# Nanobody substitutions against a DUF6673 protein

A tryptophan sits among the helices of the target, a DUF6673 domain-containing protein from Lachnospiraceae, with aliphatic side chains beside it and charged ones further out. The binder is a 125-residue nanobody, numbered sequentially along its chain. Nothing here is measured: every structure and every effect on binding comes from a model.

Target sequence: MFEWNKEKFDFNFLNADIMKRFDAAEKTMWDGLSGYEKEHAPDGNLTADGVIAECSIIDTFFDDLFGEGTAGKMFTQEHDLGERVKAVKKLYRLREEQLKGHARAVDDITRLAQGK

Starting nanobody: QVQLVESGGGSVQAGGSLRLSCAASGSTYRIKIVGWFRQAPGKEREGVAALIPTFEITYYADSVKGRFTVSLDNAKNTVYLQMNSLKPEDTALYYCAARTEYTRYALDPEVYDYWGQGTQVTVSA

Here is the predicted structure of the unmutated complex.
Amino acid sequence: MFEWNKEKFDFNFLNADIMKRFDAAEKTMWDGLSGYEKEHAPDGNLTADGVIAECSIIDTFFDDLFGEGTAGKMFTQEHDLGERVKAVKKLYRLREEQLKGHARAVDDITRLAQGK
Amino acid sequence: QVQLVESGGGSVQAGGSLRLSCAASGSTYRIKIVGWFRQAPGKEREGVAALIPTFEITYYADSVKGRFTVSLDNAKNTVYLQMNSLKPEDTALYYCAARTEYTRYALDPEVYDYWGQGTQVTVSA
């Protein structure tokens, strides 16, 4: 379960359909962020238009992952890049926690099998 | 035009700890990903850990998860690799690398643009 600003979205990275959606959405987001900065901000300076564009790319990532309209439910500021960056960070932490939880469950099963 | 200088390598006994430093200079604002790589004699260079600073996203090779931690000191433009519970198989030349574009392939050495000269880590049994 991914939570943001009191909104809850089903996220189980160990579900194959969710994993496929995440992999596709992730590729689109990273490619989009890289392509925009390369073309429009090669010196690394952000402009207001650049902030709007990167917000749109991150909004699309969440919409691709959780369905149309997701970003509109999540974000309180229309063009706040910082809010969106924090949401991406939180989602990646949840994904890592789910992968760790799986590894622990497999280890627990292995110890139980060996102990019997 | 990014320059990377590693430091902090050395010799330790198994179970020991080391902290490697990667000091970045030049056009550091262009850096999107910093990676740590290692190469043992006769082996290919492999990804160890990586950091995407803006998002604070980290990646770790399975062989080092739980033992190694990557972190950033923004004020010093320096990325650290804290290596705990070291094993003889961690013996290698360790490299810092930087990429100026985002990718999900953060542990793939072929996608990195800038490289340091490396620092030797030797772990004795």

At the start, binder I52, F55 and I57 in CDR2 and Y102 in CDR3 surround that tryptophan, target W30. Binder K32, E56 and E101 form salt bridges nearby. Each step modifies the incumbent, the best design so far, and is compared with it.

## Step 1: F55L and Y59V

F55L with Y59V comes out far behind in the prediction. Both lie in CDR2, where F55 rests against target W30, L33, V85 and V88, and Y59 only grazes target E26 and Y92. The variant cannot be placed reliably. Losing the well-embedded ring is the likelier cause, though the substitutions are not separated.

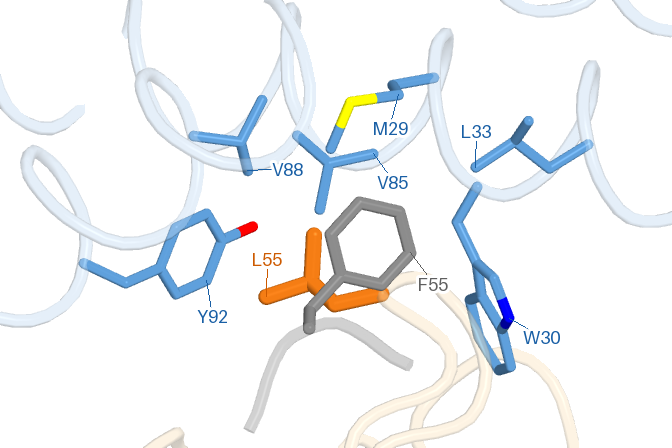
Binder F55L near target W30, L33, V85 and V88, with the old side chain gray, the new one orange and target residues blue. Throughout, dashed lines are the polar contacts of just the one model drawn; the text counts only contacts that most of the models share.

## Step 2: F55E

F55E is predicted to be very damaging. The model finds no dependable binding mode. A carboxylate is costly to strip of water, and presumably suits the hydrophobic patch around F55 poorly.

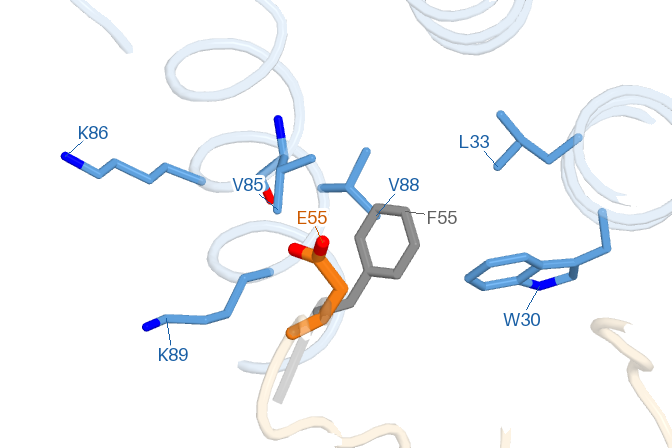
Binder F55E, laid onto the earlier pose, with target W30, L33, V85 and V88.

## Step 3: Y29F and F55W

Together, Y29F and F55W rank worse. In CDR1, residue 29 loses its hydroxyl and moves from target G44 to D43. W55 keeps the phenylalanine's partners and adds target I58, and further contacts appear elsewhere. These gains do not explain the decline, and either substitution could be responsible.

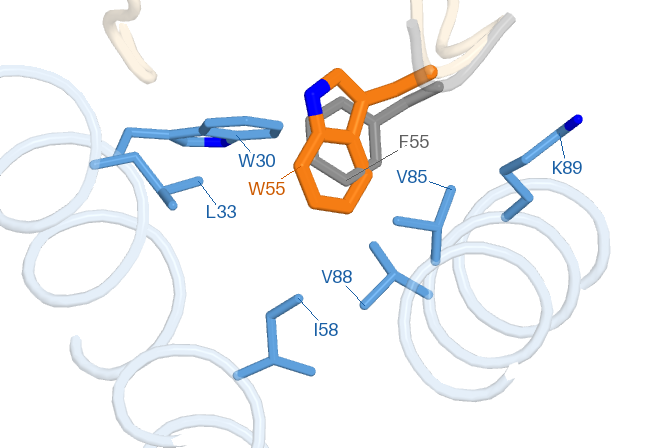
Binder F55W among target W30, L33, I58, V85 and V88.

## Step 4: E56W

The prediction puts E56W far behind. E56, in CDR2, lies along target K89 and forms salt bridges with K89 and R93. Tryptophan replaces that complementary charge with bulk, which may be why no credible complex emerges.

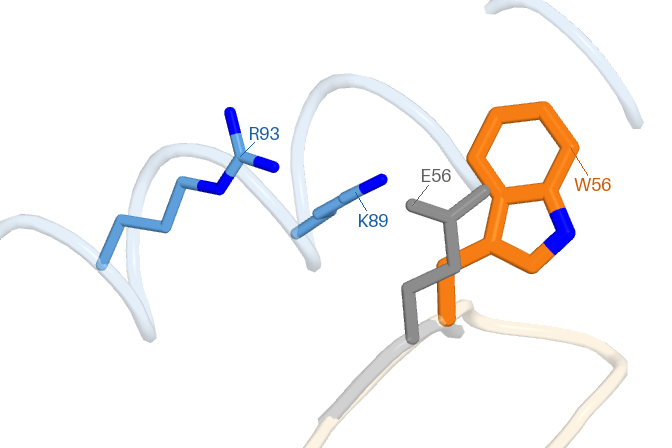
Binder E56W beside target K89 and R93.

## Step 5: F55M

F55M is predicted to bind much more weakly. Its placement on the target is uncertain. Methionine is hydrophobic but flexible and has no flat face, suggesting that the patch at target W30 needs shape as well as nonpolar character.

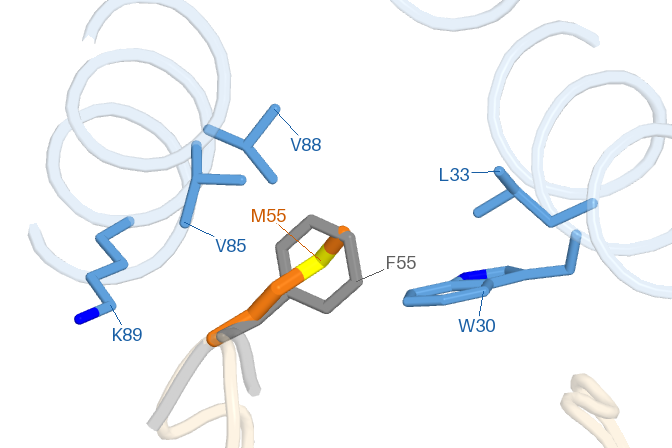
Binder F55M with target W30, L33, V85 and V88.

## Step 6: E56F and Y102F

The pair E56F and Y102F ranks far worse. One removes the acid facing target K89 and R93; the other removes the hydroxyl from a ring lying against target W30 and L33. No reliable pose results. Since a substitution at 56 alone can do this, the hydroxyl's value remains open.

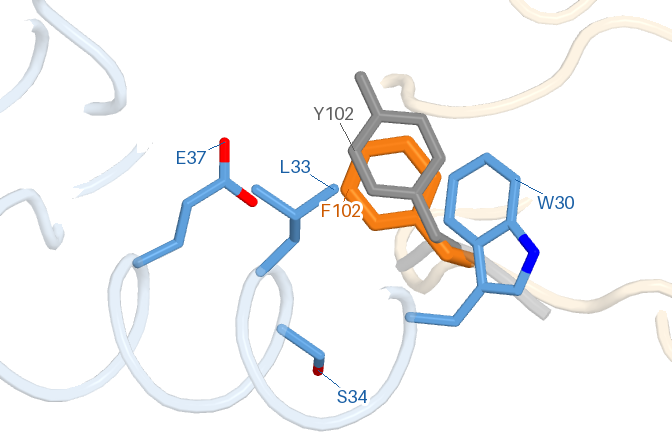
Binder Y102F near target W30, L33, S34 and E37.

## Step 7: Y29H and I57M

Combining Y29H and I57M is predicted to be very harmful. Y29 touches the target loop at G44, while I57 fits against target W30 and Y92. With a smaller, more polar ring and an unbranched chain in their places, the model cannot settle on a complex. The starting design remains the incumbent.

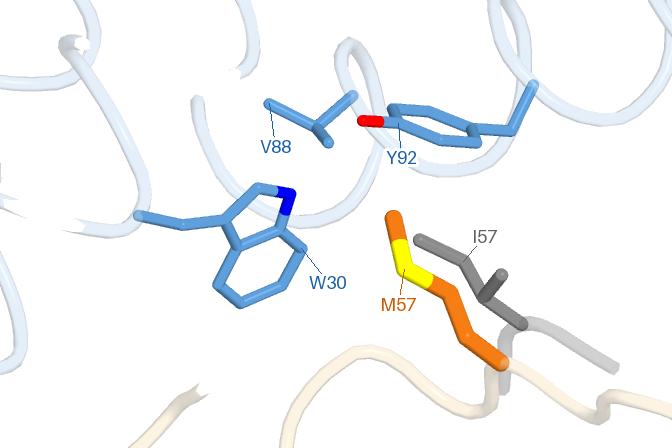
Binder I57M beside target W30, V88 and Y92.

## Step 8: T100E and T103N

T100E with T103N comes out ahead in the prediction. Both are in CDR3: T100 has no persistent target contact, T103 only brushes target W30, and neither replacement engages the target steadily. Elsewhere, binder F55 reaches target I58, E101 meets target S34, and Y102 gains a backbone hydrogen bond with S34, while E56 loses its bridge to target R93. An indirect adjustment of the loop could explain the gain. Both substitutions enter the incumbent.

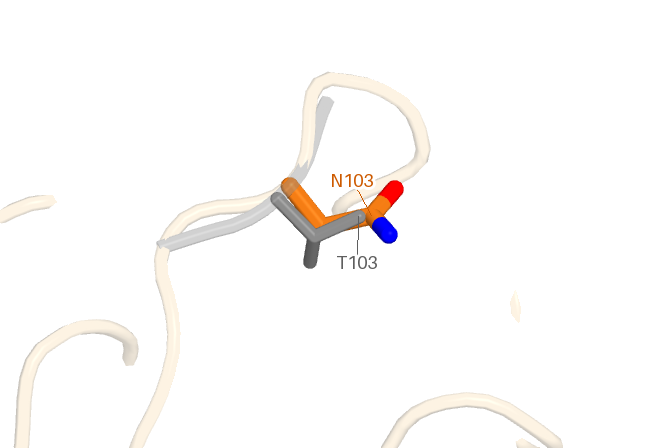
Binder T103N, with no target residue close enough to draw.

## Step 9: E56D and Y102S

E56D plus Y102S falls far behind in the prediction. The nanobody adopts a different pose. D56 keeps the charge but is shorter, and only skims target K89, without a salt bridge. S102 gives up target W30, L33 and S34 for a backbone hydrogen bond with target R95. Lost reach, lost ring surface or both may be at work.

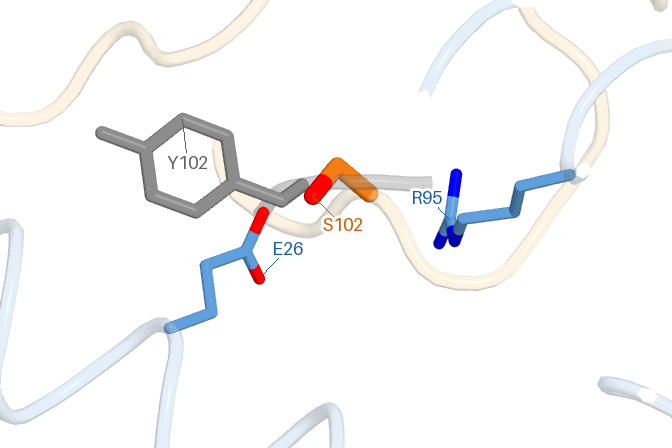
Binder Y102S with target E26 and R95, the old binder laid onto the new pose.

## Step 10: T58E

T58E is predicted to be helpful. This CDR2 position has no lasting target contact as either threonine or glutamate, so contacts do not account for the gain. E58 is carried forward.

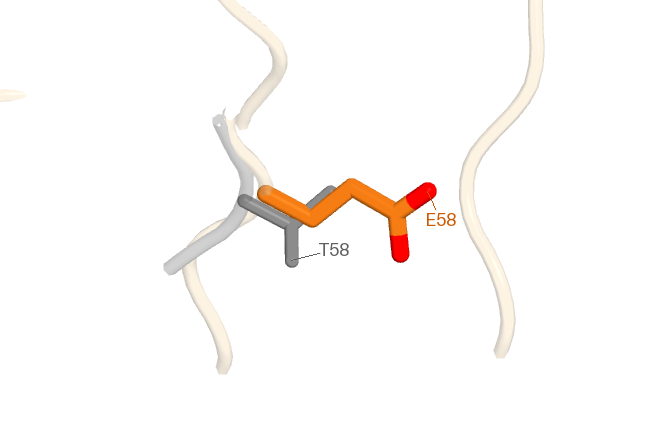
Binder T58E, with no target residue within drawing range.

## Step 11: I57V

I57V ranks far worse. Valine still touches target Y92 but no longer reaches target W30, and binder E101 loses target S34. Only a single carbon is removed, which suggests that isoleucine's length is needed to span the two aromatic residues.

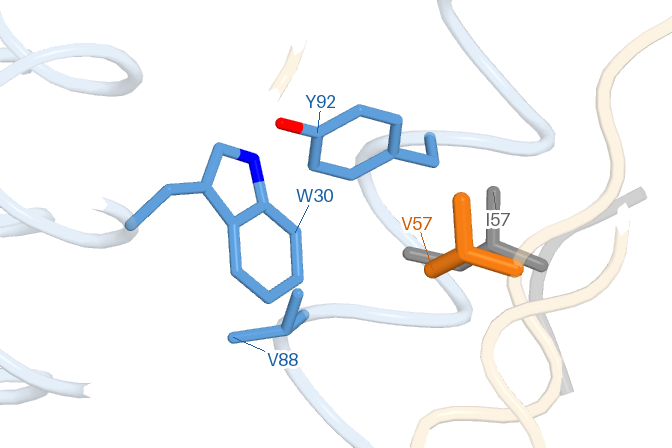
Binder I57V with target W30, V88 and Y92.

## Step 12: Y29H and E56Y

With Y29H and E56Y, predicted binding is much weaker. H29 trades the tyrosine's packing against target D43 and G44 for a hydrogen bond to the D43 backbone. Y56 still lies along target K89 but cannot form the salt bridge. Losing that bridge fits the other results at 56, though H29 may contribute.

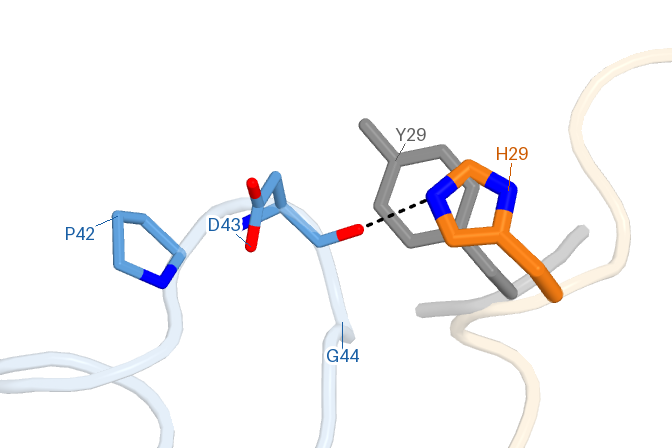
Binder Y29H at the target loop of P42, D43 and G44.

## Step 13: T54K and N103T

T54K together with N103T is predicted to be advantageous. T54, in CDR2, makes only glancing contact with target V85, whereas the long, positive lysine forms salt bridges with target E37 and E54. Position 103 returns to threonine and brushes target W30 either way. Binder Y29, K32 and Y102 also gain packing against target P42, E37 and S34, respectively. The new bridges are the plausible cause, although the lysine is not tried alone. The incumbent now carries K54, E58 and E100.

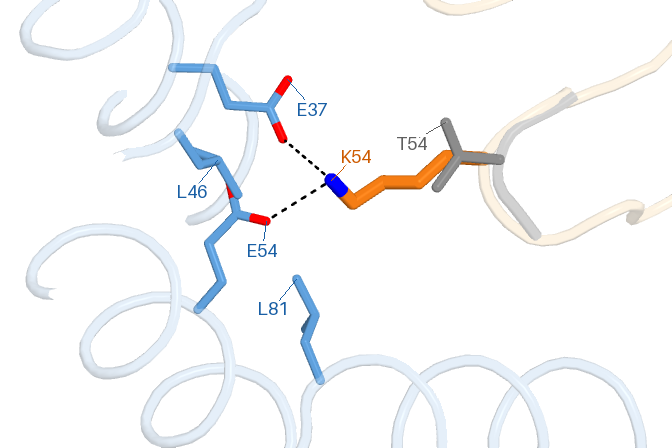
Binder T54K with target E37, L46, E54 and L81.

## Step 14: K54R and I57K

K54R and I57K jointly come out far behind in the prediction. R54 preserves the bridges to target E37 and E54. K57 keeps target Y92 but loses W30 and brings a positive charge close to target R95, while binder F55 slips off target I58. Position 57 is the stronger suspect, since valine there also loses W30.

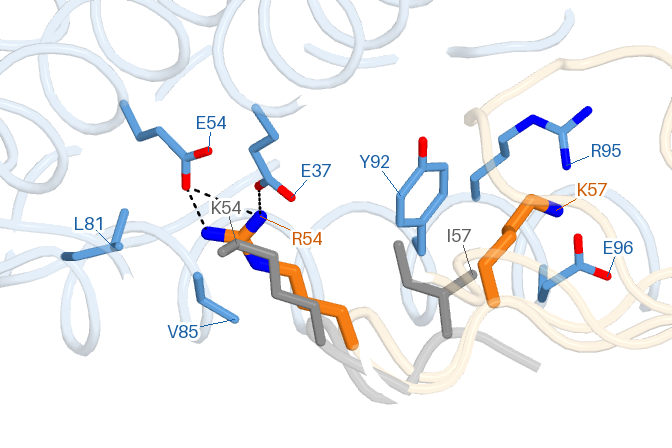
Binder K54R and I57K with target E37, E54, Y92 and R95.

## Step 15: F55L

On its own, F55L is predicted to be very damaging. Where phenylalanine meets target W30, L33, I58, V85 and V88, leucine retains only L33. Binder I52 and I57 also lose W30, and E56 loses its bridge to target K89. The ring appears to seat the whole of CDR2.

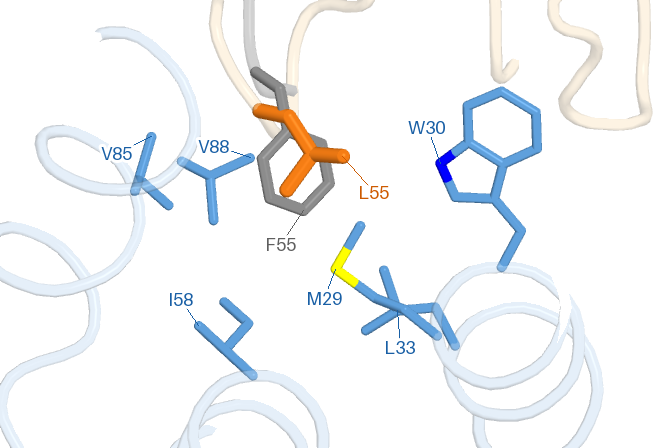
Binder F55L among target W30, L33, I58, V85 and V88.

## Step 16: Y29W and Y102I

Y29W with Y102I ranks far worse. The pose shifts, and W29 leaves target P42 and D43 for K38. Y102 lies against target W30, L33, S34 and E37, with hydrogen bonds involving the last two; I102 touches only target E26 and W30. Binder K32 also loses its bridge to target E37. Either a bulkier 29 or a ringless 102 could drive the shift.

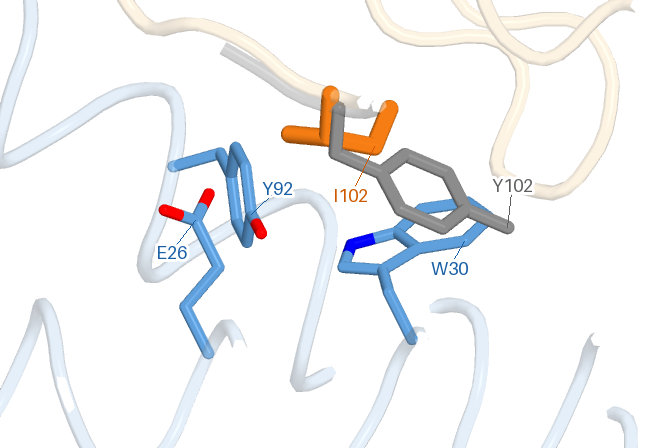
Binder Y102I with target E26, W30 and Y92, the old binder laid onto the new pose.

## Step 17: R30S

R30S is predicted to be harmless, ranking about level. In CDR1, the arginine only grazes target P42 and serine makes no steady contact, so little seems to be at stake. The incumbent keeps R30.

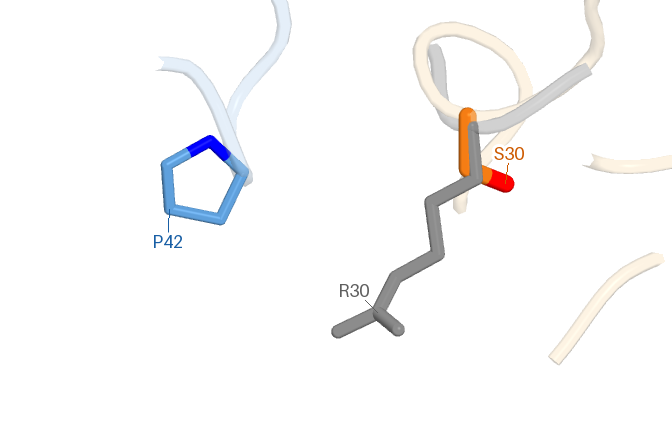
Binder R30S near target P42.

## Step 18: K32R and R99K

K32R with R99K is predicted to be tolerated, with no clear change. In CDR1, R32 keeps the salt bridge to target E37 and exchanges packing there for a hydrogen bond to the backbone of target A41. Position 99, in CDR3, stays clear of the target. Both preserve charge, which may explain the even result, and neither is kept.

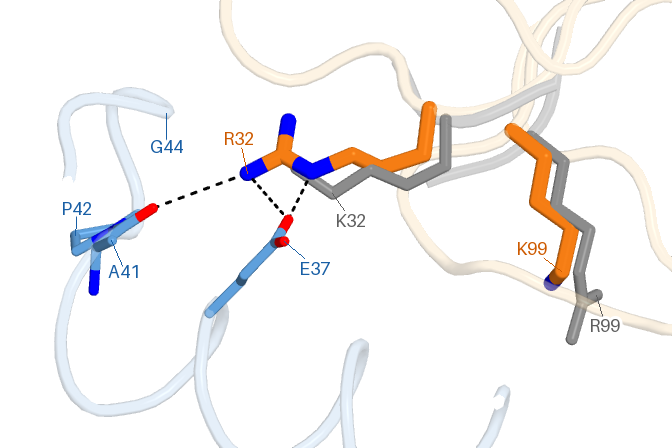
Binder K32R and R99K with target E37, A41, P42 and G44.

## The resulting design

The best design overall comes from step 13 and differs from the start by T54K, T58E and T100E. It ranks far better than the start, and its predicted interface is confident.

Final nanobody: QVQLVESGGGSVQAGGSLRLSCAASGSTYRIKIVGWFRQAPGKEREGVAALIPKFEIEYYADSVKGRFTVSLDNAKNTVYLQMNSLKPEDTALYYCAAREEYTRYALDPEVYDYWGQGTQVTVSA

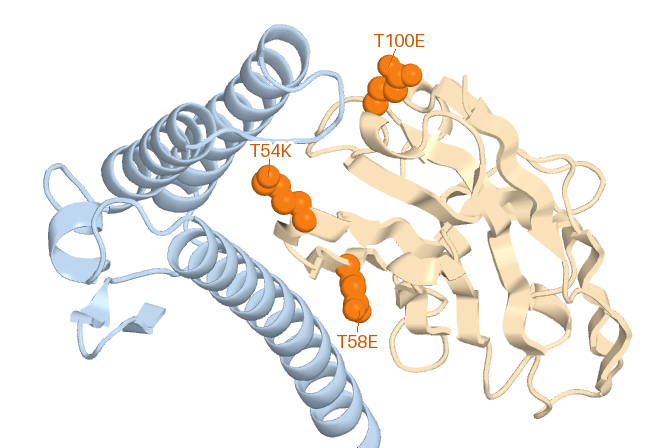
The final complex, with the target pale blue, the binder pale orange and side chains that differ from the start as orange spheres.

## What the predictions favor

The predictions favor a closely fitted hydrophobic center around target W30. Binder 55 does best as phenylalanine, which also covers target L33, I58, V85 and V88; leucine, methionine and glutamate each fare far worse. Binder 57 favors isoleucine, long enough to touch both W30 and target Y92. Binder I52 and Y102 complete the center, and Y29 meets the target loop at P42 and D43. Both tyrosines are sensible to keep, though they are only replaced alongside other substitutions.

Around this center, the predictions favor complementary charge: basic side chains at binder 32 and 54 for target E37 and E54, and glutamate at binder 56 for target K89. The final model also pairs binder E101 with target K38, R104 with target D23 and E26, and framework K65 with target E96, all untested by substitution. Binder E58 and E100 accompany gains without steady contact, for unclear reasons.

The changes to avoid are removing the ring at 55, shortening 57 and putting an aromatic residue in place of the acid at 56. A positive charge near target R95 also looks unfavorable.